An arginine on one of the target's helices lay in the middle of the binding site, where both chains of the starting antibody Fv met it. The target was a DUF448 domain-containing protein from Eubacteriales, possibly just one domain of it. All structures and outcomes here were computed, so they describe predicted binding and were never measured.

Target sequence: MKPKKIPMRMCVGCRESKPKRELIRVVRAPDGTVSMDPGGKKPGRGAYVCRQESCLMRAIRQKQLERQLEVQLTDDVAEALRQELAQLSQSQTEAEEN

Starting Fv: VH: EVKLEESGGGLVQPGGSMKLSCVASGFTNRIGFMNWVRQSPEKGLEWVAEILVGSREDVTYYAESVKGRFTISSDKSKRSVYLQMNNLRAEDTGIYFCSLFNIESDYWGQGTLVTVSS VL: QAVVTQESALTTSPGETVTLTCRSSTGAVGALGSANWVQEKPDHLFTGLIGGASNRLPGVPARFSGSLIGDKAALTITGAQTDDEAIYFCALWFNHKLVFGGGTKLTVL

Predicted structure:
Amino acid sequence: MKPKKIPMRMCVGCRESKPKRELIRVVRAPDGTVSMDPGGKKPGRGAYVCRQESCLMRAIRQKQLERQLEVQLTDDVAEALRQELAQLSQSQTEAEEN
Amino acid sequence: EVKLEESGGGLVQPGGSMKLSCVASGFTNRIGFMNWVRQSPEKGLEWVAEILVGSREDVTYYAESVKGRFTISSDKSKRSVYLQMNNLRAEDTGIYFCSLFNIESDYWGQGTLVTVSS
Amino acid sequence: QAVVTQESALTTSPGETVTLTCRSSTGAVGALGSANWVQEKPDHLFTGLIGGASNRLPGVPARFSGSLIGDKAALTITGAQTDDEAIYFCALWFNHKLVFGGGTKLTVL
């Protein structure tokens, strides 16, 4: 019986390797825009972070996200990413309560 | 342009409590990590606690030596970070600094002395 | 838990190049992705020098550089000056914990 492969990715915030399903992808699209990619299917260069604000902010403040995406992140983009993450966490919580 | 200023240190008996404050000026709109670090002659520099200032969640981390006794908190309206220290021990004696560590900047306050002695 | 090790003391002369090192007990420093260097001068005056292993912080003289050499972080002072006499700490991040080395006392004679 073959062992099941679990896809693993590194969170660029805490730098721990975790199952891909526990992470959220941040993507730089071909047009240069940066956004969250919860489905993992958006085209572009990606990086993974835990679904925690602290991991996102550490990746931003330590420039790991900029390095992985090969882009400069302005404070406005960083705030937009933080708000997207909060919305995704909020939607997941509401779904679980029902 | 960023300045950090600590206050609240002094002499305290073992088992006592003390609250330190750190006031930040020169930056107010950024979400970031603020830290307490202490220095003693015998242990050198020791990280104590960290808080993500400006988050909607309480995100805090503690050194194992202080977990359960110390509480880090912040007040955005006062641009302040606090360290509540309870059940103090002689080993907690040192100069306490608040600091910001990141790749773009590394800011330190001037420190506040805490002495835990009978 | 993790131990961060630095030379306890080094001596150099004005104009010489000196390299201070920082080693982690848990593995290569490069895997951590974050190593900071901080200078302490008398009256507990701390000045950040290097972030992220190699990024010189604003206002830091160009003679200071950070790098990764083998499994260690390194701080190199190219053309040391008498004013560089100080204690130098490295700090390594392990997940959500920051660990300082014991500091290196640099003497410039």
């Amino acid at each position: 019986m073959k062992p099941k492969k679990i896809p693993m990715r590194m969170c660029v915030g805490c730098r721990e390797s975790k199952p891909k399903r526990e992470l959220i992808r941040v993507v730089r699209a071909p047009d240069g825009t940066v956004s969250m990619d919860p489905g993992g299917k958006k085209p572009g260069r990606g990086a993974y972070v835990c679904r925690q604000e602290s991991c996102l902010m550490r990746a931003i403040r330590q420039k790991q996200l900029e390095r992985q995406l090969e882009v400069q992140l302005t404070d406005d983009v960083a705030e937009a990413l933080r708000q997207e993450l909060a919305q995704l966490s909020q939607s997941q919580t509401e779904a679980e309560e029902n | 342009e960023v300045k950090l200023e600590e206050s609240g240190g002094g002499l305290v008996q073992p088992g006592g409590s003390m609250k330190l404050s750190c006031v930040a000026s020169g930056f107010t709109n950024r979400i970031g990590f603020m830290n307490w670090v202490r220095q003693s002659p015998e242990k050198g520099l020791e990280w104590v606690a960290e808080i993500l200032v400006g988050s909607r969640e309480d995100v805090t981390y503690y050194a194992e030596s202080v977990k359960g006794r110390f509480t880090i908190s912040s007040d955005k309206s006062k641009r302040s970070v606090y360290l509540q220290m309870n059940n103090l021990r002689a080993e907690d004696t040192g100069i306490y600094f608040c600091s910001l560590f990141n790749i773009e900047s590394d800011y330190w306050g001037q420190g506040t002395l805490v002495t835990v002695s009978s | 838990q993790a131990v961060v090790t630095q030379e306890s003391a080094l001596t150099t002369s004005p104009g010489e190049t000196v390299t201070l090192t920082c080693r982690s007990s848990t593995g290569a420093v490069g895997a951590l992705g974050s190593a900071n260097w901080v200078q302490e001068k008398p009256d507990h005056l701390f000045t950040g020098l290097i972030g992220g292993a190699s990024n010189r912080l604003p206002g830091v003289p160009a003679r200071f550089s950070g790098s990764l050499i083998g499994d260690k972080a390194a701080l190199t002072i190219t053309g040391a000056q008498t004013d560089d006499e100080a204690i130098y700490f490295c700090a390594l991040w392990f997940n959500h914990k920051l660990v300082f080395g014991g500091g290196t006392k640099l003497t410039v004679l």

Numbering is sequential along each chain. H: and L: mark the binder's heavy and light chains, and target residues have no prefix. The arginine, R58, formed a salt bridge with H:E50 and lay against H:F33 and L:W93. Nearby, H:I31 rested on M57 and R82, and CDR-H3 reached Q62 and K63. Each variant was compared with the parent sequence, the best design up to that point.

The variant combining H:I31V and L:G33H scored far below the parent sequence. H:I31 had also made a backbone hydrogen bond to R61, and L:G33 one to Q64. Valine shortens a packing side chain, while histidine adds bulk where there was none. The variant could not be placed reliably on the target, so either change may have been responsible.

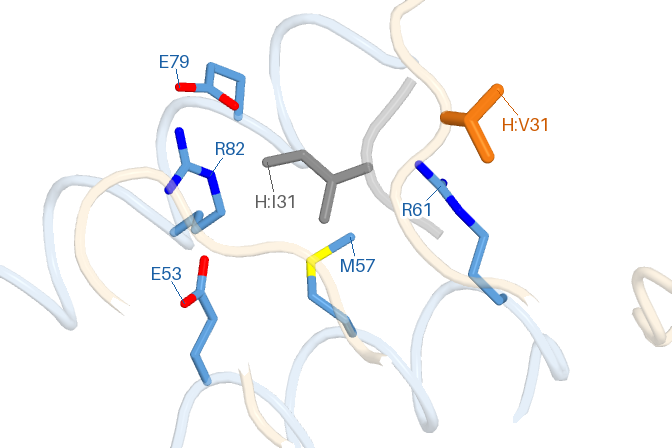
H:I31V laid onto the parent's pose near M57, R61 and R82, with the old side chain gray, the new one orange and target residues blue. Only one of the repeated predictions is pictured each time, with dashes for its possible hydrogen bonds; only those that persist from model to model count as bonds in the text.

H:S55P with H:V59T, both in CDR-H2, was expected to reduce affinity. The original residues had only grazed E53 and S54, respectively, and no dependable pose emerged. Proline may have constrained the loop, but such light contacts did not explain the loss.

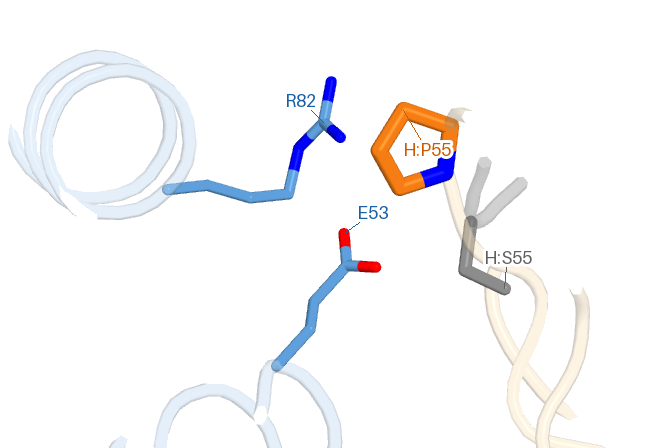
H:S55P laid onto the parent's pose, with E53 and R82.

Pairing H:R30H with L:G33Y gave a score below the parent's. H:R30 had formed a salt bridge with D75, though it also sat near the like-charged R61. A mostly neutral histidine would replace that bridge poorly, and tyrosine might crowd the backbone approach to Q64. With the pose uncertain, both remained conjectures.

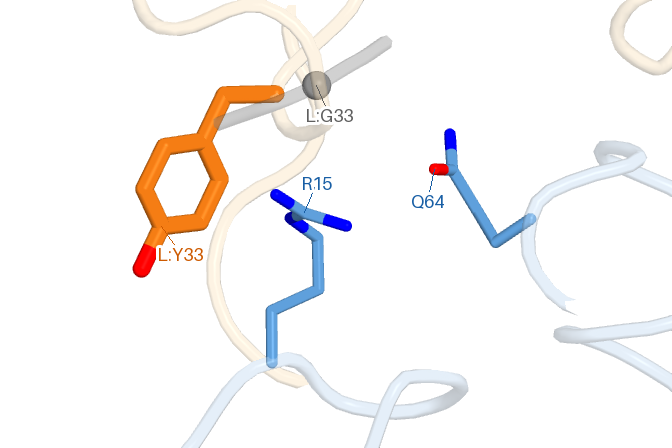
L:G33Y laid onto the parent's pose, with R15 and Q64.

Together, H:G32P, L:S34E and L:N95Y were predicted to reduce affinity. H:G32 had no consistent target contact, L:S34 brushed Q62, and L:N95 brushed C14 and E16. The variant had no convincing pose, and the old contacts offered no clear cause.

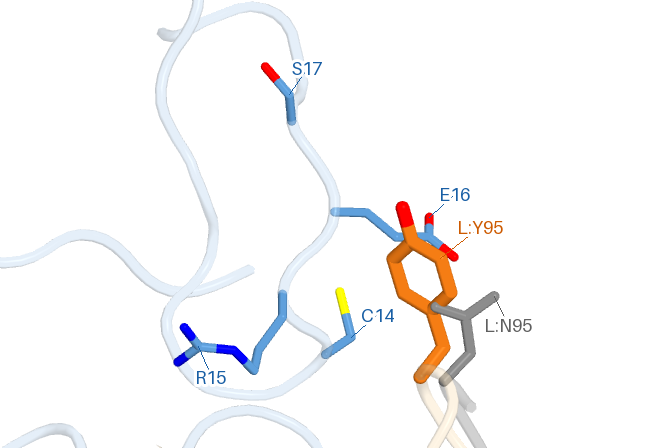
L:N95Y laid onto the parent's pose, with C14, R15, E16 and S17.

H:I31P with H:N102S scored above the parent sequence, and both mutations were kept. Proline still packed against M57 and R82, although the backbone bond to R61 disappeared, and serine touched R61 as lightly as asparagine had. In CDR-H2, H:S55 and H:E57 gained hydrogen bonds to E53, while H:L52 left M57. The benefit may have come from how the loops settled, and neither mutation could be credited alone.

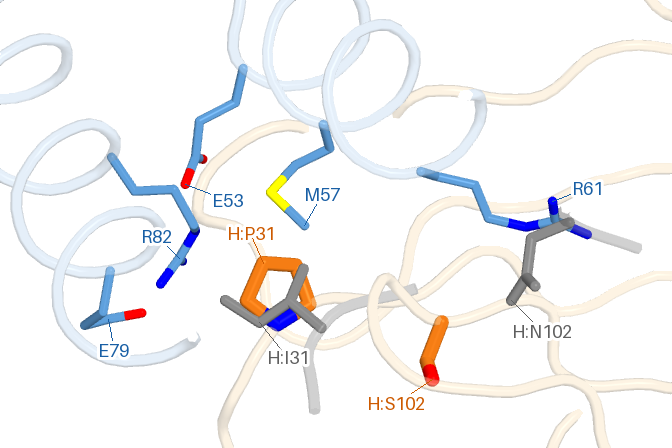
H:I31P and H:N102S, with E53, M57, R61 and R82.

On its own, H:F101L in CDR-H3 was expected to reduce affinity. Phenylalanine had lain against R61, whereas leucine made no lasting contact. The pose shifted and H:E57 lost its hold on Q52 and E53. An aromatic face suits arginine's flat, charged end, and leucine apparently could not stand in for it.

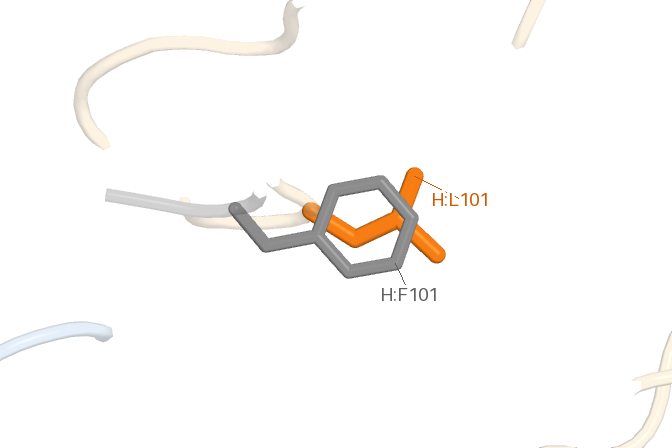
H:F101L with the parent laid onto the new pose and no target residue close enough to be drawn.

A variant carrying H:F33Y, H:V59N and L:G52D scored far below its parent. H:F33 had packed against M57 and R58, H:V59 against S54, and the backbone of L:G52 had bonded to R67. Each mutation put a more polar group at an existing contact, which can be costly if it is buried without a partner. No trustworthy pose was available to separate their effects.

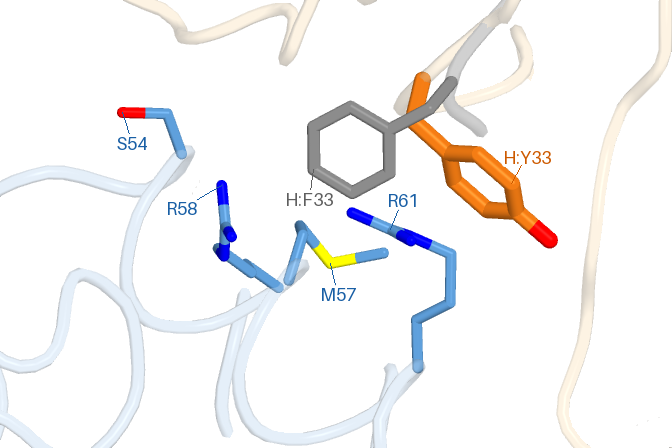
H:F33Y, with S54, M57, R58 and R61.

The combination of H:R30K, L:N36Q and L:W93D was predicted to enhance affinity and became the parent sequence. Lysine preserved the salt bridge to D75, and the longer L:Q36 hydrogen-bonded to R61 where asparagine had bonded to Q62. In CDR-L3, tryptophan's packing on G13, C14 and R58 gave way to an aspartate that formed a salt bridge with R58 and a hydrogen bond with Q62. L:L32 also gained a backbone bond to R15, and L:H96 met C14. A second acidic partner for R58 was a plausible source of the gain, though it was never tested alone.

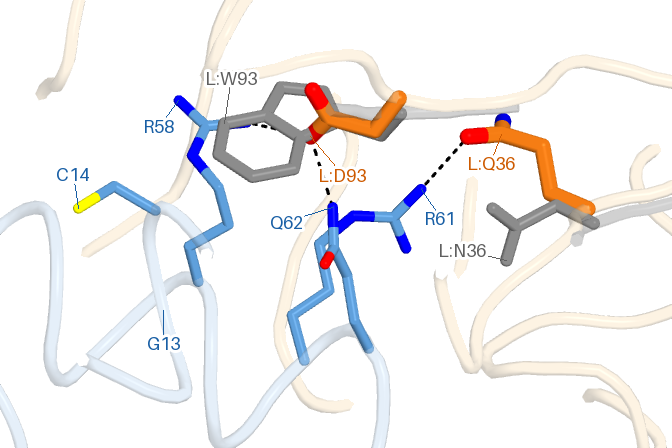
L:W93D and L:N36Q, with C14, R58, R61 and Q62.

H:R56K plus L:N95L scored below this new parent. Arginine had skimmed E53, and lysine instead skimmed A86 and Q90. Leucine exchanged asparagine's hydrogen bond to E16 for packing on C14. H:P31 also moved from R82 toward D75 and A78, and H:E57 lost its bond to the E53 backbone. The added packing apparently did not repay these losses.

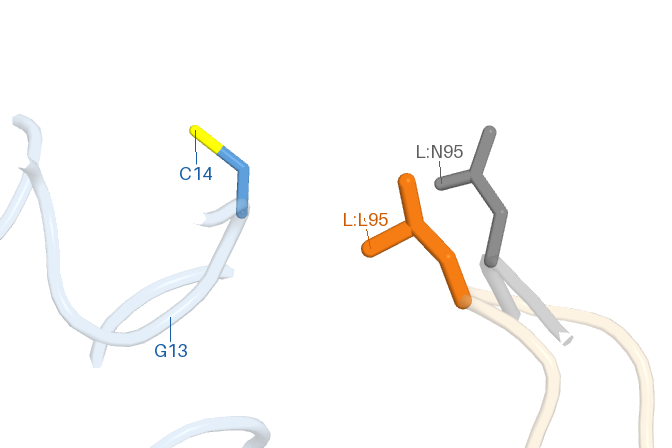
L:N95L with the parent laid onto the new pose, near G13 and C14.

The framework mutation L:G51Y left the score essentially unchanged and was not retained. Glycine had made no regular contact, while tyrosine lay against R61 and K63. H:Y61 gained a hydrogen bond to S54, but L:Q36 lost its bond to R61. There seemed to be room for a ring here, with gains and losses roughly cancelling.

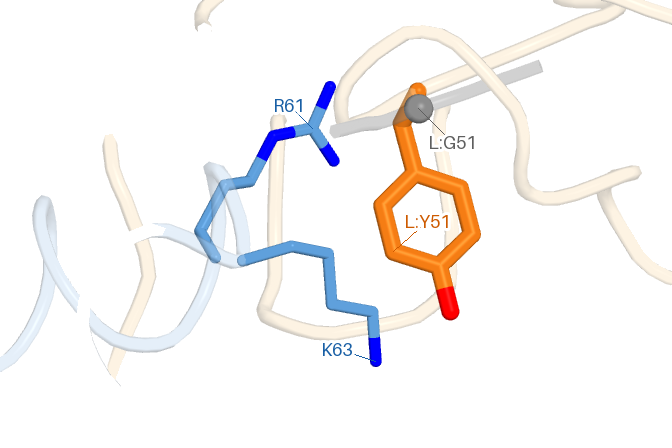
L:G51Y, with R61 and K63.

L:G33H, this time alone, was expected to reduce affinity. In this parent the CDR-L1 glycine made a backbone hydrogen bond to R67, whereas histidine had no stable contact. A backbone bond to Q64 passed from L:L32 to L:A31, and L:D93 lost its salt bridge to R58. The loop probably needed glycine's small size or flexibility, consistent with both earlier variants that put a ring here.

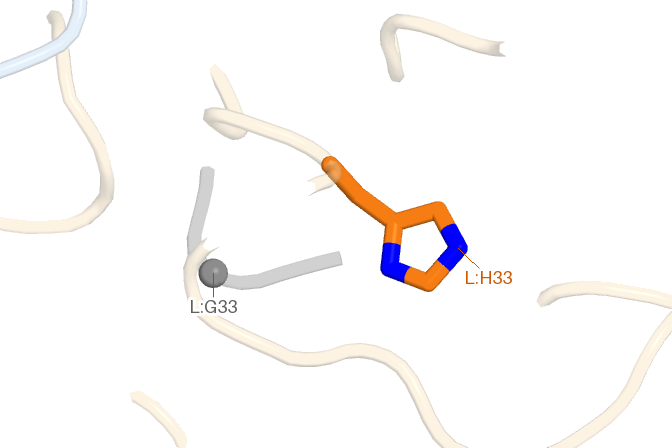
L:G33H with the parent laid onto the new pose and no target residue near enough to show.

H:P31I with H:F101E scored about level with the parent sequence, which stayed in place. The restored isoleucine covered M57 and R82 and also reached E53. Glutamate only grazed M57 and R61, forming no salt bridge, and H:I103 moved from I60 to D75. The ring at H:101 was therefore dispensable in this combination, perhaps because isoleucine compensated or because an acid suited the basic surroundings.

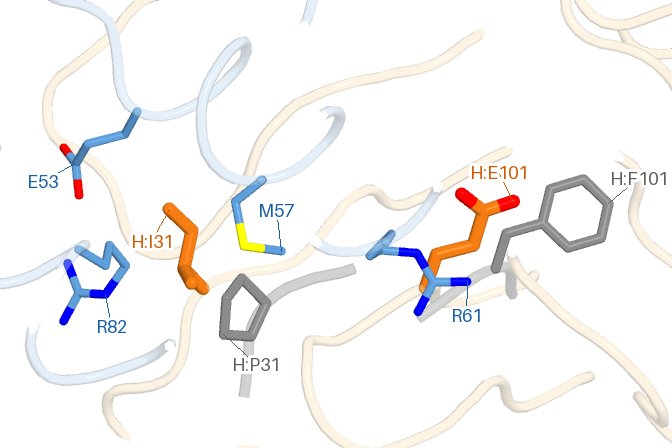
H:P31I and H:F101E, with E53, M57, R61 and R82.

Combining H:R56K with H:F101D was predicted to reduce affinity sharply. It altered a faint contact with E53 and removed the ring beside R61, and no reliable pose resulted. Aspartate has less reach than glutamate, but this variant also lacked the restored isoleucine and shared H:R56K with an earlier low scorer, so the cause stayed open.

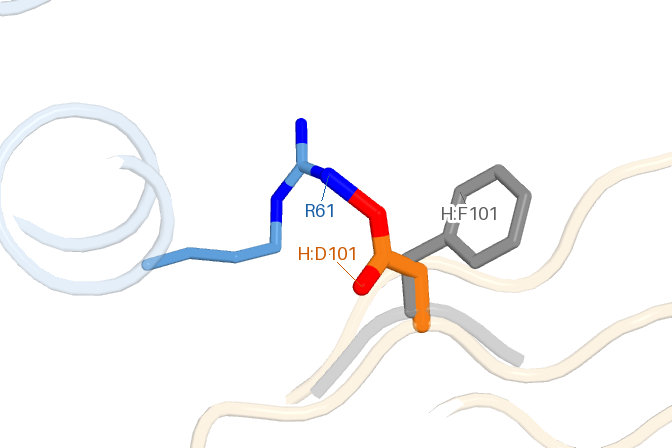
H:F101D, with R61.

H:E57M and H:D106Y together scored below the parent. H:E57 had packed on Q52 and E53 and bonded to the E53 backbone, despite their like charges, while H:D106 had formed a salt bridge with R61. Neither replacement held a contact. The pose shifted, and the bridge from H:E50 to R58 was lost too, suggesting that one or both acids had helped to position the Fv.

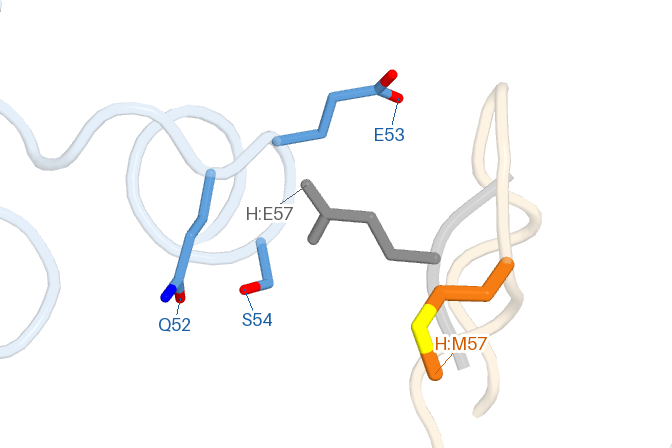
H:E57M, with Q52, E53 and S54.

The single mutation H:R56F was expected to enhance affinity and was carried forward. Where arginine had hardly met E53, phenylalanine packed against E53, L85 and A86, and its backbone hydrogen-bonded to E53. H:Y61 gained bonds to Q52 and S54, although H:S55 lost its bond to E53. The ring probably succeeded by covering a nonpolar patch that the charged side chains had left largely unused.

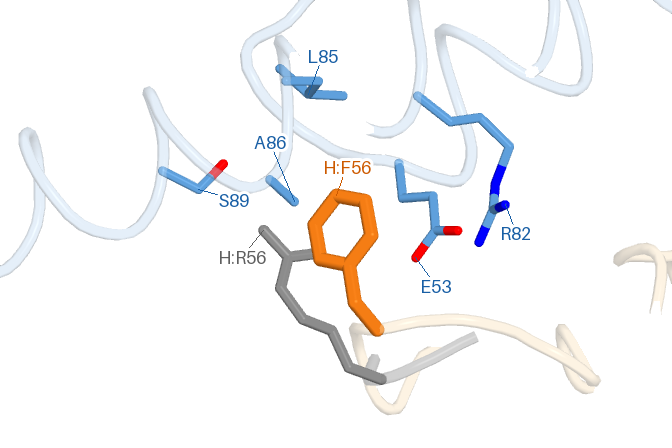
H:R56F, with E53, R82, L85 and A86.

H:F56W, L:G51I and L:N55S jointly made no appreciable difference to the score and were not adopted. Tryptophan kept phenylalanine's contacts, isoleucine packed on R61 in place of glycine's backbone bond, and serine touched K63 as asparagine had. A backbone bond to R67 passed from L:G33 to L:G52, while those from H:E57 to E53 and L:A31 to R15 were lost. The larger ring seemed to fit without adding anything.

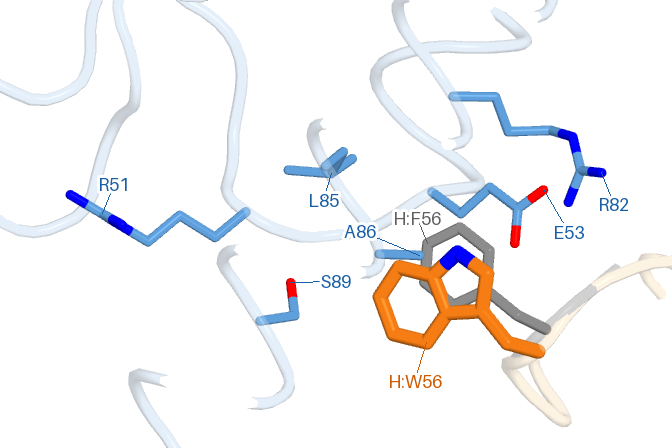
H:F56W, with E53, R82, L85 and A86.

The best design overall was the H:R56F variant, which also carried H:R30K, H:I31P, H:N102S, L:N36Q and L:W93D. It scored far above the starting Fv and had a confidently predicted interface.

Final Fv: VH: EVKLEESGGGLVQPGGSMKLSCVASGFTNKPGFMNWVRQSPEKGLEWVAEILVGSFEDVTYYAESVKGRFTISSDKSKRSVYLQMNNLRAEDTGIYFCSLFSIESDYWGQGTLVTVSS VL: QAVVTQESALTTSPGETVTLTCRSSTGAVGALGSAQWVQEKPDHLFTGLIGGASNRLPGVPARFSGSLIGDKAALTITGAQTDDEAIYFCALDFNHKLVFGGGTKLTVL

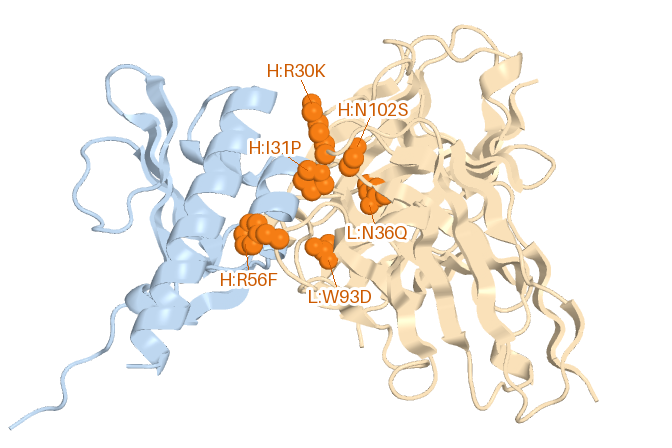
The whole final complex, with the target pale blue, the binder pale orange and side chains that differ from the start as orange spheres.

The predictions favored a binder that met this target's arginines with acids and its nonpolar patches with rings. R58 was held by H:E50 and L:D93, with H:F33 and L:H96 alongside, while R61 paired with H:D106 and lay against H:F101. An aromatic residue at H:56 suited L85 and A86, and this was the one gain traced to a single mutation. Proline or isoleucine at H:31 covered M57 and R82, a basic residue at H:30 met D75, and H:E57 and H:Y61 supplied hydrogen bonds around Q52, E53 and S54.

The predictions also favored keeping glycine at L:33, where CDR-L1 approached R15, Q64 and R67 through its backbone. Bulk there and leucine at H:101 were the clearest things to avoid. Lysine at H:56, tyrosine at H:33 and removal of the acids at H:57 and H:106 were disfavored only in combinations. Larger residues at L:51 were tolerated but brought no predicted gain in affinity.